# Side-chain replacements in a minibinder against a SUKH-4 immunity protein

The target was the SUKH-4 immunity protein of a toxin-antitoxin system from Actinomycetes.

Target sequence: MVASDLPSPPSFNALEAWAGVGRVIRAAADMAPWRLPEQQKAALVSCGVPLLNGVVDVVSFRAEPTMYRLAGYSLDRQQPRWIYAAAPETGRVLEMSVGSARFVNSSINHWLCSLHLVGTWLAGSTAIQHWDEDEAMEELALAELTDLLEQIARLDPAAYGDVGDHRTHFWPAVLDRWLY

Starting binder sequence: SREEFIKFVMRVLLRFKKALESMDLEEEGDSEEDRDDAIDVTDEAYDILEGGADPEALRRLAARAERLMAGMPEGIRSHKILKYILKFIQRLLQ

Predicted starting complex, target first:
């Protein structure tokens, strides 16, 4: 995974189209002190991080001693229990809580692309909106989630890892368990 | 048809139970009590449906599910599962 392999992030307008007006948060232009690759900082400034119900509940750009905090989600919306943070130098995105971490994506660009895939699917899927109505909708929703995880794994193989372990890898855990 | 929906719900309830029993409580944030309560509601829902979906039994279970949900954080897996069980019951009572 070299810098030349970074995907193009989704545009601000593309993210806003499914996330909603005012629900894509861009970083301030003064991210210069952050020790991250310039392309990844540019993605945060120009494209932003979308809110995505149950996955990204709050966006907050903070430099912390060991990592750069980007966003979070929680059991309630007032205080995030899980934080998405970027590792210095690489921009590798981890999901962190007290005493634990899961790998999310190889870079901020991969992360934004993954959120865009999931958000676009959530906004457009009839099956995910009606899976609890009959077996045909449930089966279709499960197939869509499998395909979505495969798309993320093609985009960013490290996000899936060797076996898609739910304890160590975020996207397998979220997408395999989306329904139940 | 109603019969097909009941069969579907019973199948989903078995999947809910498997998910609750295999859950890593520390990872998910659910308390053991909330998880066990959700299992109990799931089991009772299955039994009611297997026994003919008695409306009064469904109404009592829905009331219990609502009380349990009120005492749970909304983001935990047990709450999510109870929410769907309540939705299934409400549809069956229509």
């Amino acid at each position: 995974m070299v810098a030349s392999d970074l995907p193009s992030p989704p545009s601000f307008n593309a993210l806003e189209a499914w996330a909603g007006v005012g629900r894509v948060i861009r970083a301030a232009a003064d991210m210069a002190p952050w020790r991250l690759p310039e392309q990844q900082k540019a993605a945060l400034v120009s494209c932003g991080v979308p809110l995505l119900n149950g996955v990204v509940d709050v966006v907050s750009f903070r430099a912390e001693p060991t990592m750069y905090r980007l966003a979070g989600y929680s059991l309630d919306r007032q205080q995030p229990r899980w934080i998405y943070a970027a590792a210095p130098e690489t921009g590798r995105v981890l999901e962190m809580s007290v005493g634990s971490a899961r790998f999310v994506n190889s870079s901020i660009n991969h992360w934004l692309c993954s959120l865009h895939l999931v958000g676009t699917w959530l906004a457009g899927s009839t099956a995910i909106q009606h899976w609890d109505e009959d077996e045909a909708m449930e089966e279709l929703a499960l197939a869509e989630l499998t395909d979505l995880l495969e798309q993320i794994a093609r985009l960013d193989p490290a996000a899936y890892g060797d076996v898609g372990d739910h304890r160590t890898h975020f996207w397998p855990a979220v997408l395999d368990r989306w329904l139940y | 048809s109603r019969e097909e929906f009941i069969k579907f719900v019973m199948r989903v309830l078995l999947r809910f139970k498997k998910a609750l029993e295999s859950m890593d409580l520390e990872e998910e944030g659910d308390s053991e009590e909330d998880r066990d309560d959700a299992i109990d509601v799931t089991d009772e829902a299955y039994d009611i449906l297997e026994g003919g979906a008695d409306p009064e039994a469904l109404r009592r279970l829905a009331a219990r599910a609502e009380r349990l949900m009120a005492g749970m954080p909304e983001g935990i897996r047990s709450h999510k599962i109870l929410k769907y069980i309540l939705k299934f019951i409400q549809r069956l009572l229509q």

All structures and effects described here were predicted, and none was measured.

(1) The first design carried K87H in helix 4 of the binder, where the lysine lay against target D132 and formed a salt bridge with it. Binding was predicted to weaken relative to the starting design, which remained the baseline. H87 still touched and hydrogen-bonded to D132, but a mostly neutral histidine probably could not replace the charge attraction.

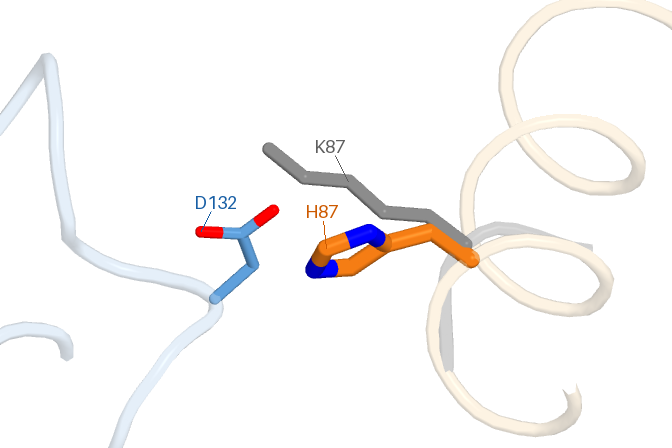
K87H beside target D132, with the old side chain in gray, the new one in orange and target residues in blue. These views use one predicted model apiece and draw its polar contacts as dashes; a bond that most other predictions lack is treated as absent in the text.

(2) K80R replaced a helix 4 lysine that hydrogen-bonded to the backbone of target W178. The replacement was predicted to strengthen binding and entered the baseline. Arginine, with its additional donors, reached the backbone of target R177, W178 and L179, while binder A19 settled against target Y180. Whether these contacts caused the gain was uncertain.

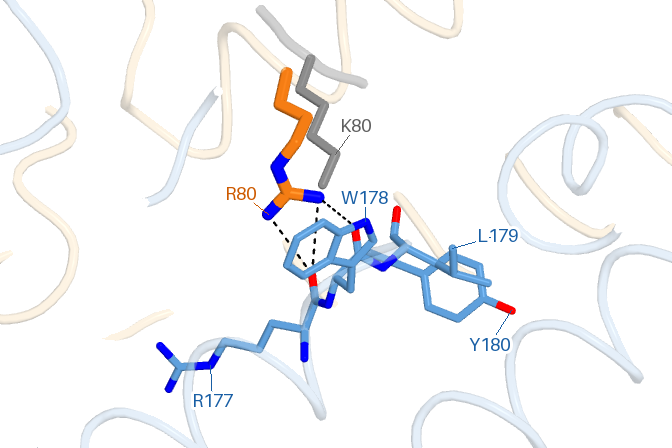
K80R with target R177, W178, L179 and Y180.

(3) F88Y added a hydroxyl to a helix 4 ring that rested on target D132. Predicted binding weakened. Y88 kept that contact and bonded to the D132 backbone, but binder F5, R77 and R80 lost interactions with target E133, R177 and L179, respectively. Accommodating the hydroxyl may have shifted the wider interface.

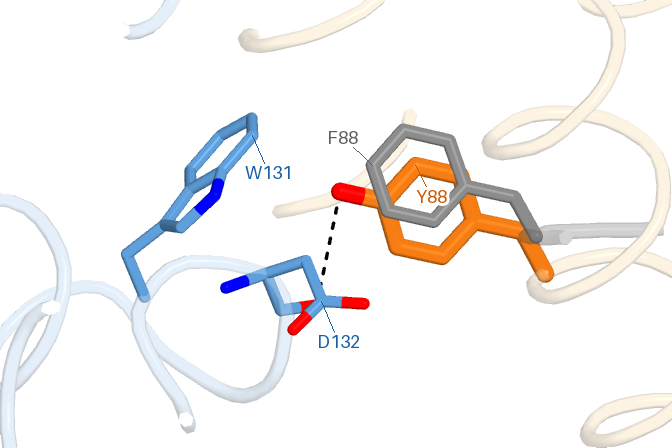
F88Y with target W131 and D132.

(4) R80I removed the arginine that bonded to the backbone of target R177, W178 and L179. Binding was predicted to stay about the same, and the baseline kept R80. I80 made no persistent target contact, which suggested that those bonds were dispensable, although a new bond from binder R91 to the backbone of target E133 may have compensated.

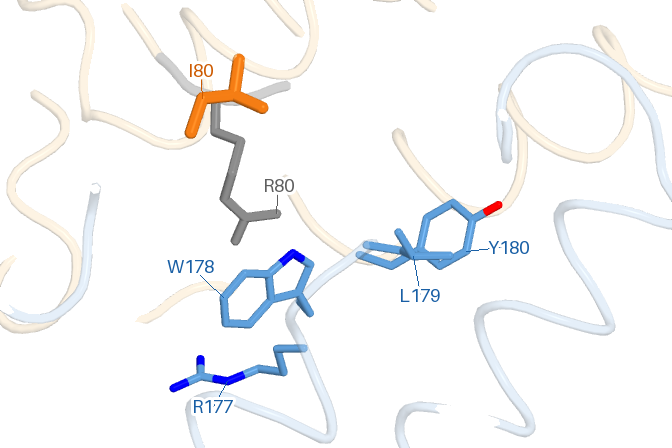
R80I with target R177, W178, L179 and Y180.

(5) In helix 1, R11M replaced an arginine that formed salt bridges with target E135 and E138. This was predicted to weaken binding greatly. The binder adopted a different pose, with M11 against target T146. The positive charge had probably helped to locate helix 1 on the acidic patch.

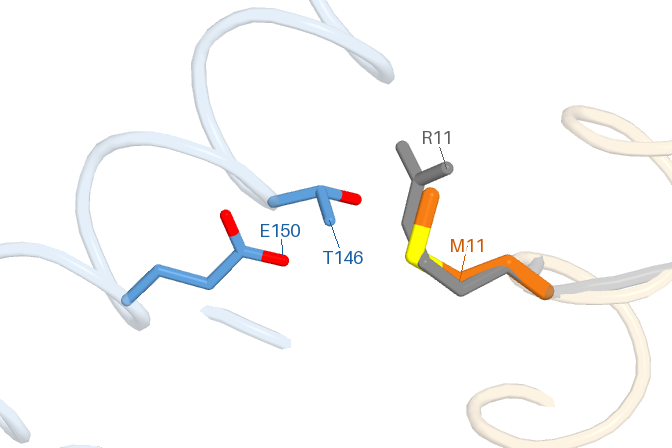
Overlay of R11M with target T146 and E150.

(6) F88K put a flexible, charged side chain in place of the ring lying on target D132. The model predicted much weaker binding. The binder docked differently, and K88 formed salt bridges with target E135, E138 and E139. These pairings apparently could not make up for losing the ring and the original arrangement.

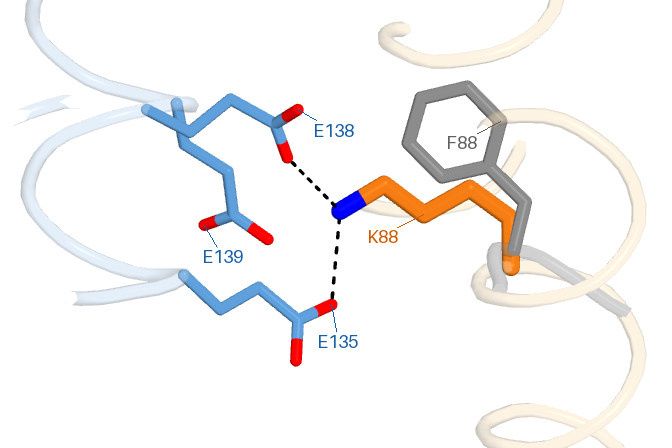
Overlay of F88K with target E135, E138 and E139.

(7) R77E reversed the charge of a helix 4 arginine that bonded to the backbone of target Y180 and lay against target R177 despite their like charges. Predicted binding weakened sharply, and the binder could no longer be placed reliably. Glutamate cannot donate a hydrogen bond to a backbone oxygen, which may have mattered more than relieving the repulsion.

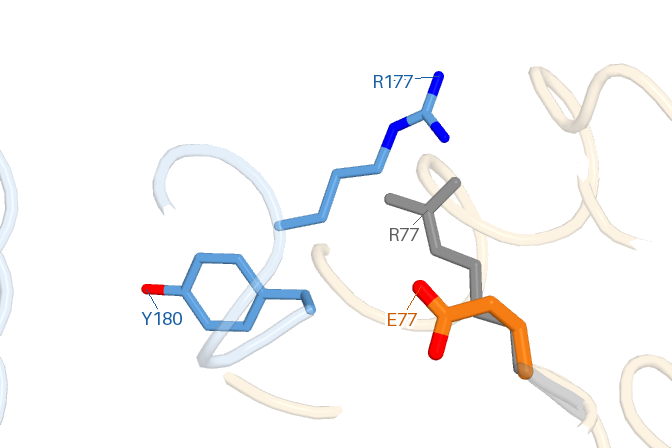
Overlay of R77E with target R177 and Y180.

(8) Y84H changed a helix 4 tyrosine that contacted target W131 and D132 and hydrogen-bonded to W131. This design was predicted to bind more strongly and became the baseline. H84 still touched both residues but bonded to D132 instead. Binder K87 gained a salt bridge with target E133, while binder R80 lost its bonds to target W178 and L179. The smaller polar ring probably fitted the acidic loop better.

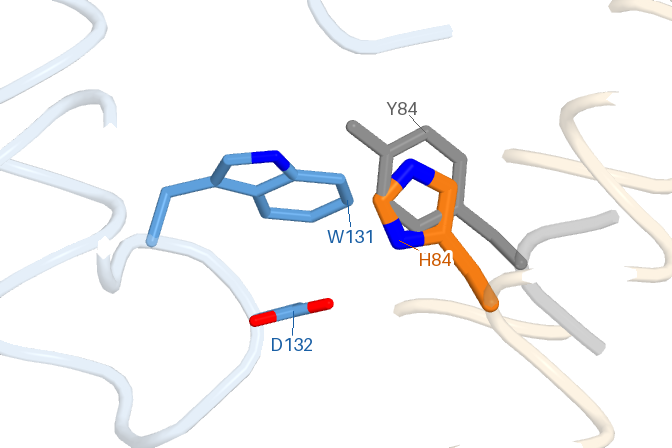
Y84H with target W131 and D132.

(9) G75R introduced a long side chain at a binder loop glycine that only grazed target Y73 and L75. The replacement was predicted to weaken binding severely. No dependable pose emerged, so the cause was unclear, but the loop may have needed the small size or backbone freedom of glycine.

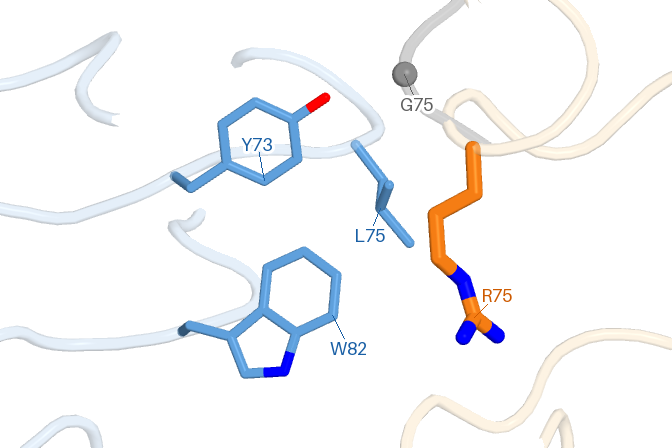
Overlay of G75R with target Y73, L75 and W82.

(10) R15K+E27H altered two sites. In helix 1, R15 paired with target E138 and both touched and hydrogen-bonded to target Y180, while loop residue E27 formed salt bridges with target R102 and R177. Together the replacements were predicted to strengthen binding, and both were carried forward. K15 preserved the arginine's contacts. H27 lay against target W82 and R102 and hydrogen-bonded to both and to target E95. Binder A19, P73 and G75 gained contacts with target R177, D76 and L75, respectively, and binder E28 lost its salt bridge to R177. The histidine network was a plausible source of the gain, but neither replacement was tested alone.

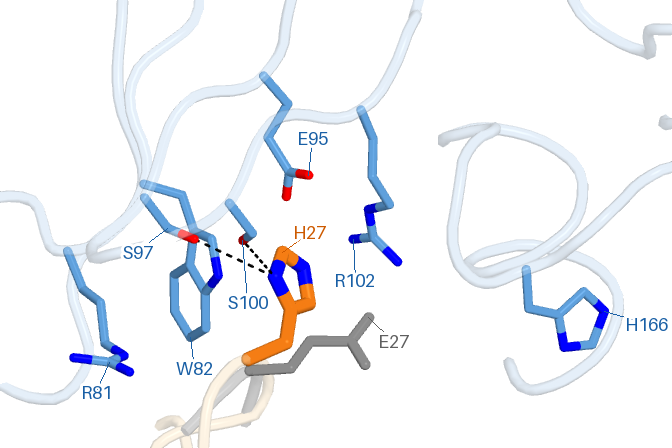
E27H with nearby target residues, including W82, E95 and R102.

(11) G75S placed a small side chain on the loop glycine, whose backbone now bonded to that of target L75. Far weaker binding was predicted, and the binder's position became uncertain. Because serine failed as arginine had, the loop probably required a conformation or close approach that only glycine allowed.

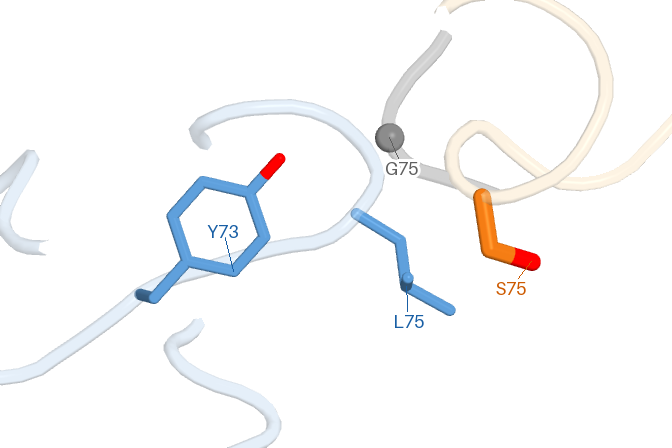
Overlay of G75S with target Y73 and L75.

(12) R11M was applied to the updated baseline, in which the arginine formed a salt bridge with target E135. It was again predicted to weaken binding greatly. The pose changed, leaving M11 in marginal contact with target T146 and supporting the inference that R11 anchored helix 1.

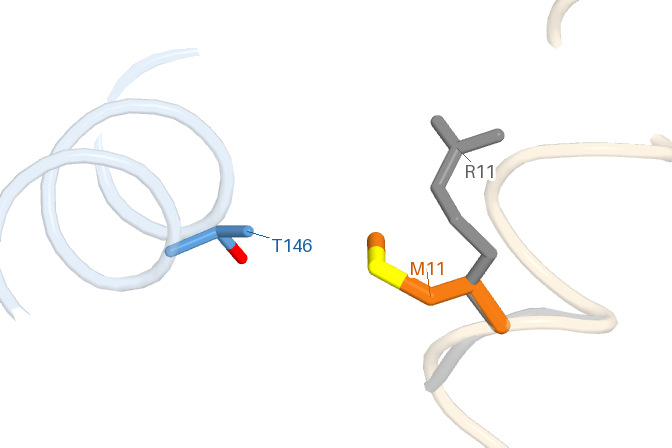
Overlay of R11M with target T146.

(13) F5D replaced a helix 1 phenylalanine that leaned on target E133. Binding was predicted to weaken. D5 held no lasting contact, and binder H27, G75 and R77 lost interactions with target W82, L75 and Y180, respectively. Both the missing ring and a negative charge beside the acidic loop were likely contributors.

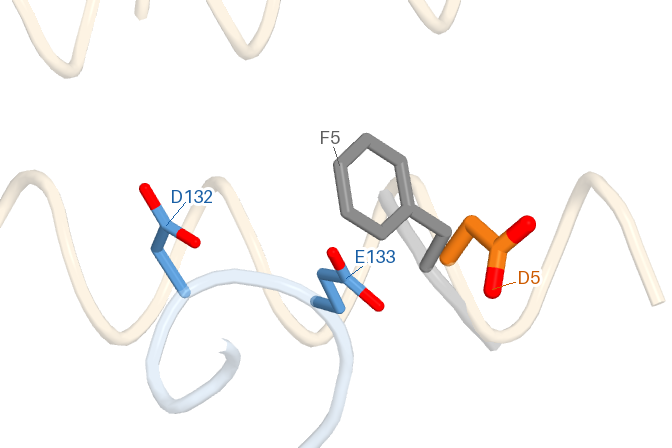
F5D with target D132 and E133.

(14) R77Y+K87N changed two basic residues in helix 4. R77 had touched target R177 and Y180 and bonded to their backbones, and K87 had formed salt bridges with target D132 and E133. The pair weakened predicted binding. Y77 retained only the Y180 interactions, N87 had no stable partner, and binder H27 lost its bonds to target W82. Reduced charge attraction was a likely cause, although the two effects could not be separated.

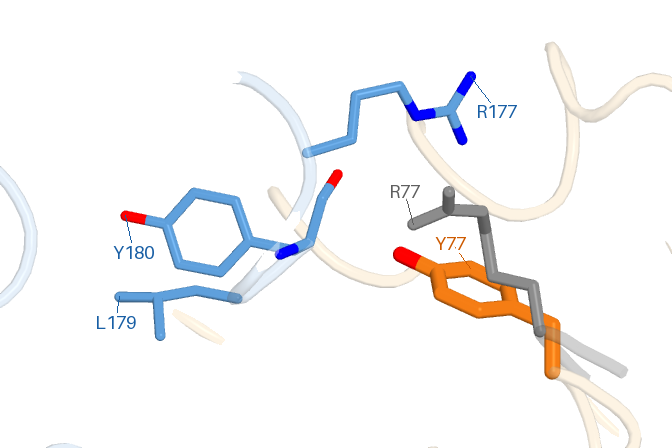
R77Y with target R177, L179 and Y180.

(15) I81V shortened a helix 4 side chain that just brushed target Y180. Predicted binding was essentially unchanged, and I81 was retained. V81 was equally peripheral. Binder S22 and E28 gained interactions with target R177 while binder P73 and G75 lost theirs with target L75, changes that may have offset each other.

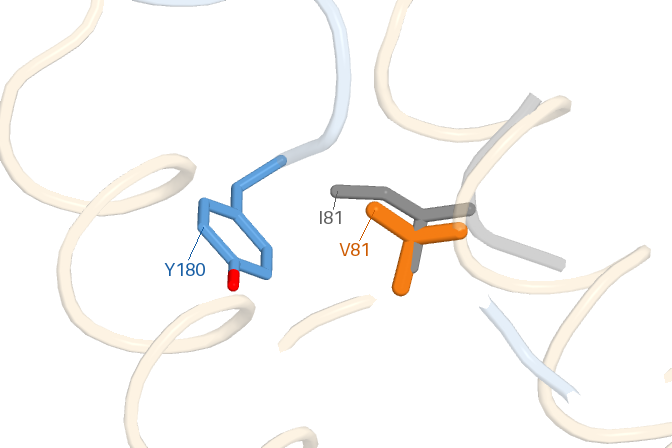
I81V with target Y180.

(16) F88L exchanged the ring on target D132 for a smaller aliphatic group. The replacement was predicted to weaken binding. L88 scarcely reached D132, binder K87 lost its salt bridge with target E133, and binder P73 left target D76. Hydrophobicity alone seemed insufficient without the reach and flat face of phenylalanine.

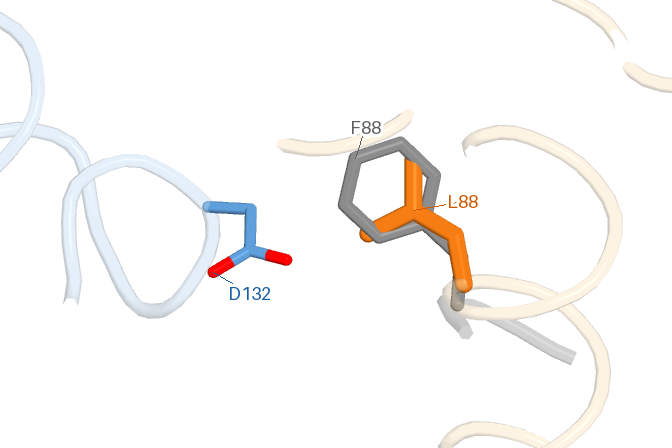
F88L with target D132.

(17) F8K+K15Y changed two helix 1 residues. F8 had lain across target D132, E133, D134, E135 and E138, and K15 had engaged target E138 and Y180. Binding was predicted to be much weaker, with no reliable placement of the binder. Loss of the broad ring contact, the salt bridge or both could have been responsible.

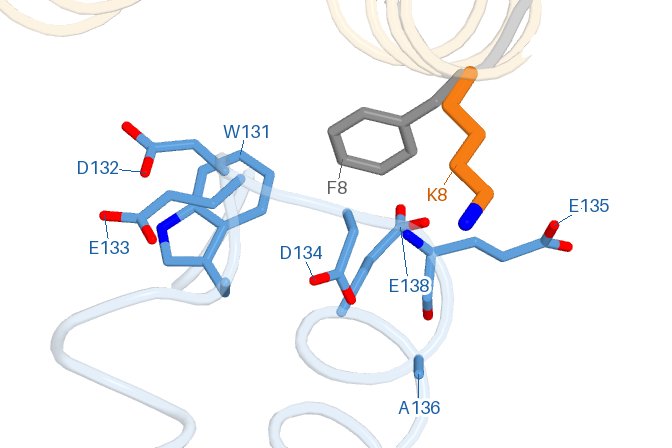
Overlay of F8K with target W131 through A136 and E138.

(18) R80E reversed the charge of the arginine that, in this baseline, bonded to the backbone of target W178. Little change in binding was predicted, and the replacement was not adopted. E80 had no consistent target partner, binder H27 lost its bonds to target W82, and binder P73 left target L75. The contacts did not explain why these losses were tolerated.

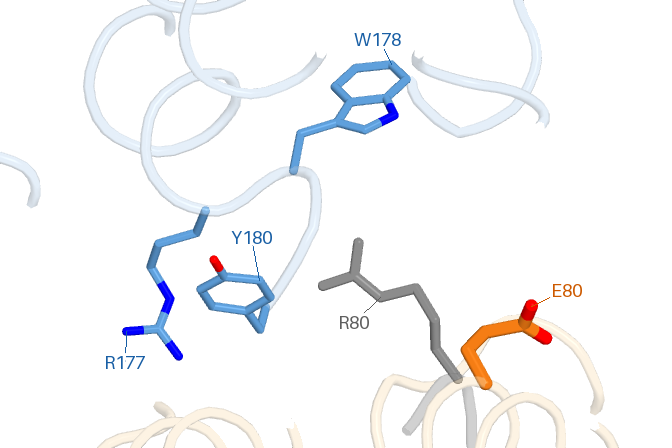
R80E with target R177, W178 and Y180.

The best design overall was design 10, which carried R15K+E27H+K80R+Y84H. It was predicted to bind far more strongly than the starting design, and its interface was modelled with confidence.

Final binder sequence: SREEFIKFVMRVLLKFKKALESMDLEHEGDSEEDRDDAIDVTDEAYDILEGGADPEALRRLAARAERLMAGMPEGIRSHRILKHILKFIQRLLQ

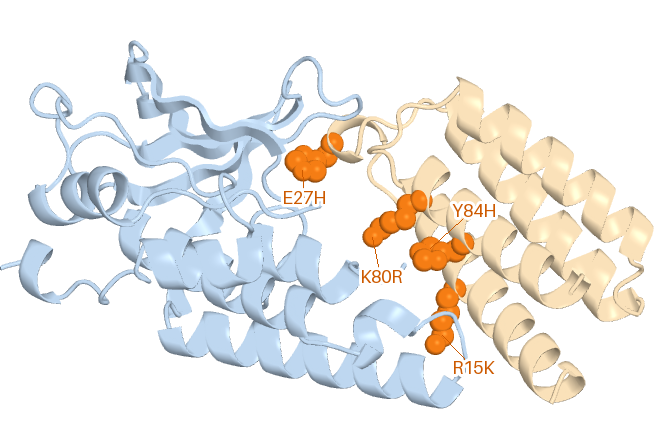
The final complex, with the target in pale blue, the binder in pale orange and the side chains that differ from the start as orange spheres.

The predictions favored a binder that met the target's acidic D132 to E138 stretch with both positive charges and aromatic rings. The charges were binder R11 at target E135, K15 at E138, and K87 at D132 and E133. The rings were binder F5, F8 and F88, with histidine preferred to tyrosine at position 84 beside target W131 and D132. Elsewhere, the favored design placed binder R77 at the backbone of target R177 and Y180, G75 against target L75, and H27 among target W82, E95 and R102. Evidence for binder positions 8, 15 and 27 came only from paired replacements.

The predictions disfavored removing the charge at binder position 11 or 87, placing an acid at 5 or 77, adding a side chain at 75, and exchanging F88 for tyrosine, leucine or lysine. Binder positions 80 and 81 were more permissive: arginine was preferred to lysine at 80, but isoleucine and glutamate did about as well as arginine, and 81 accepted valine.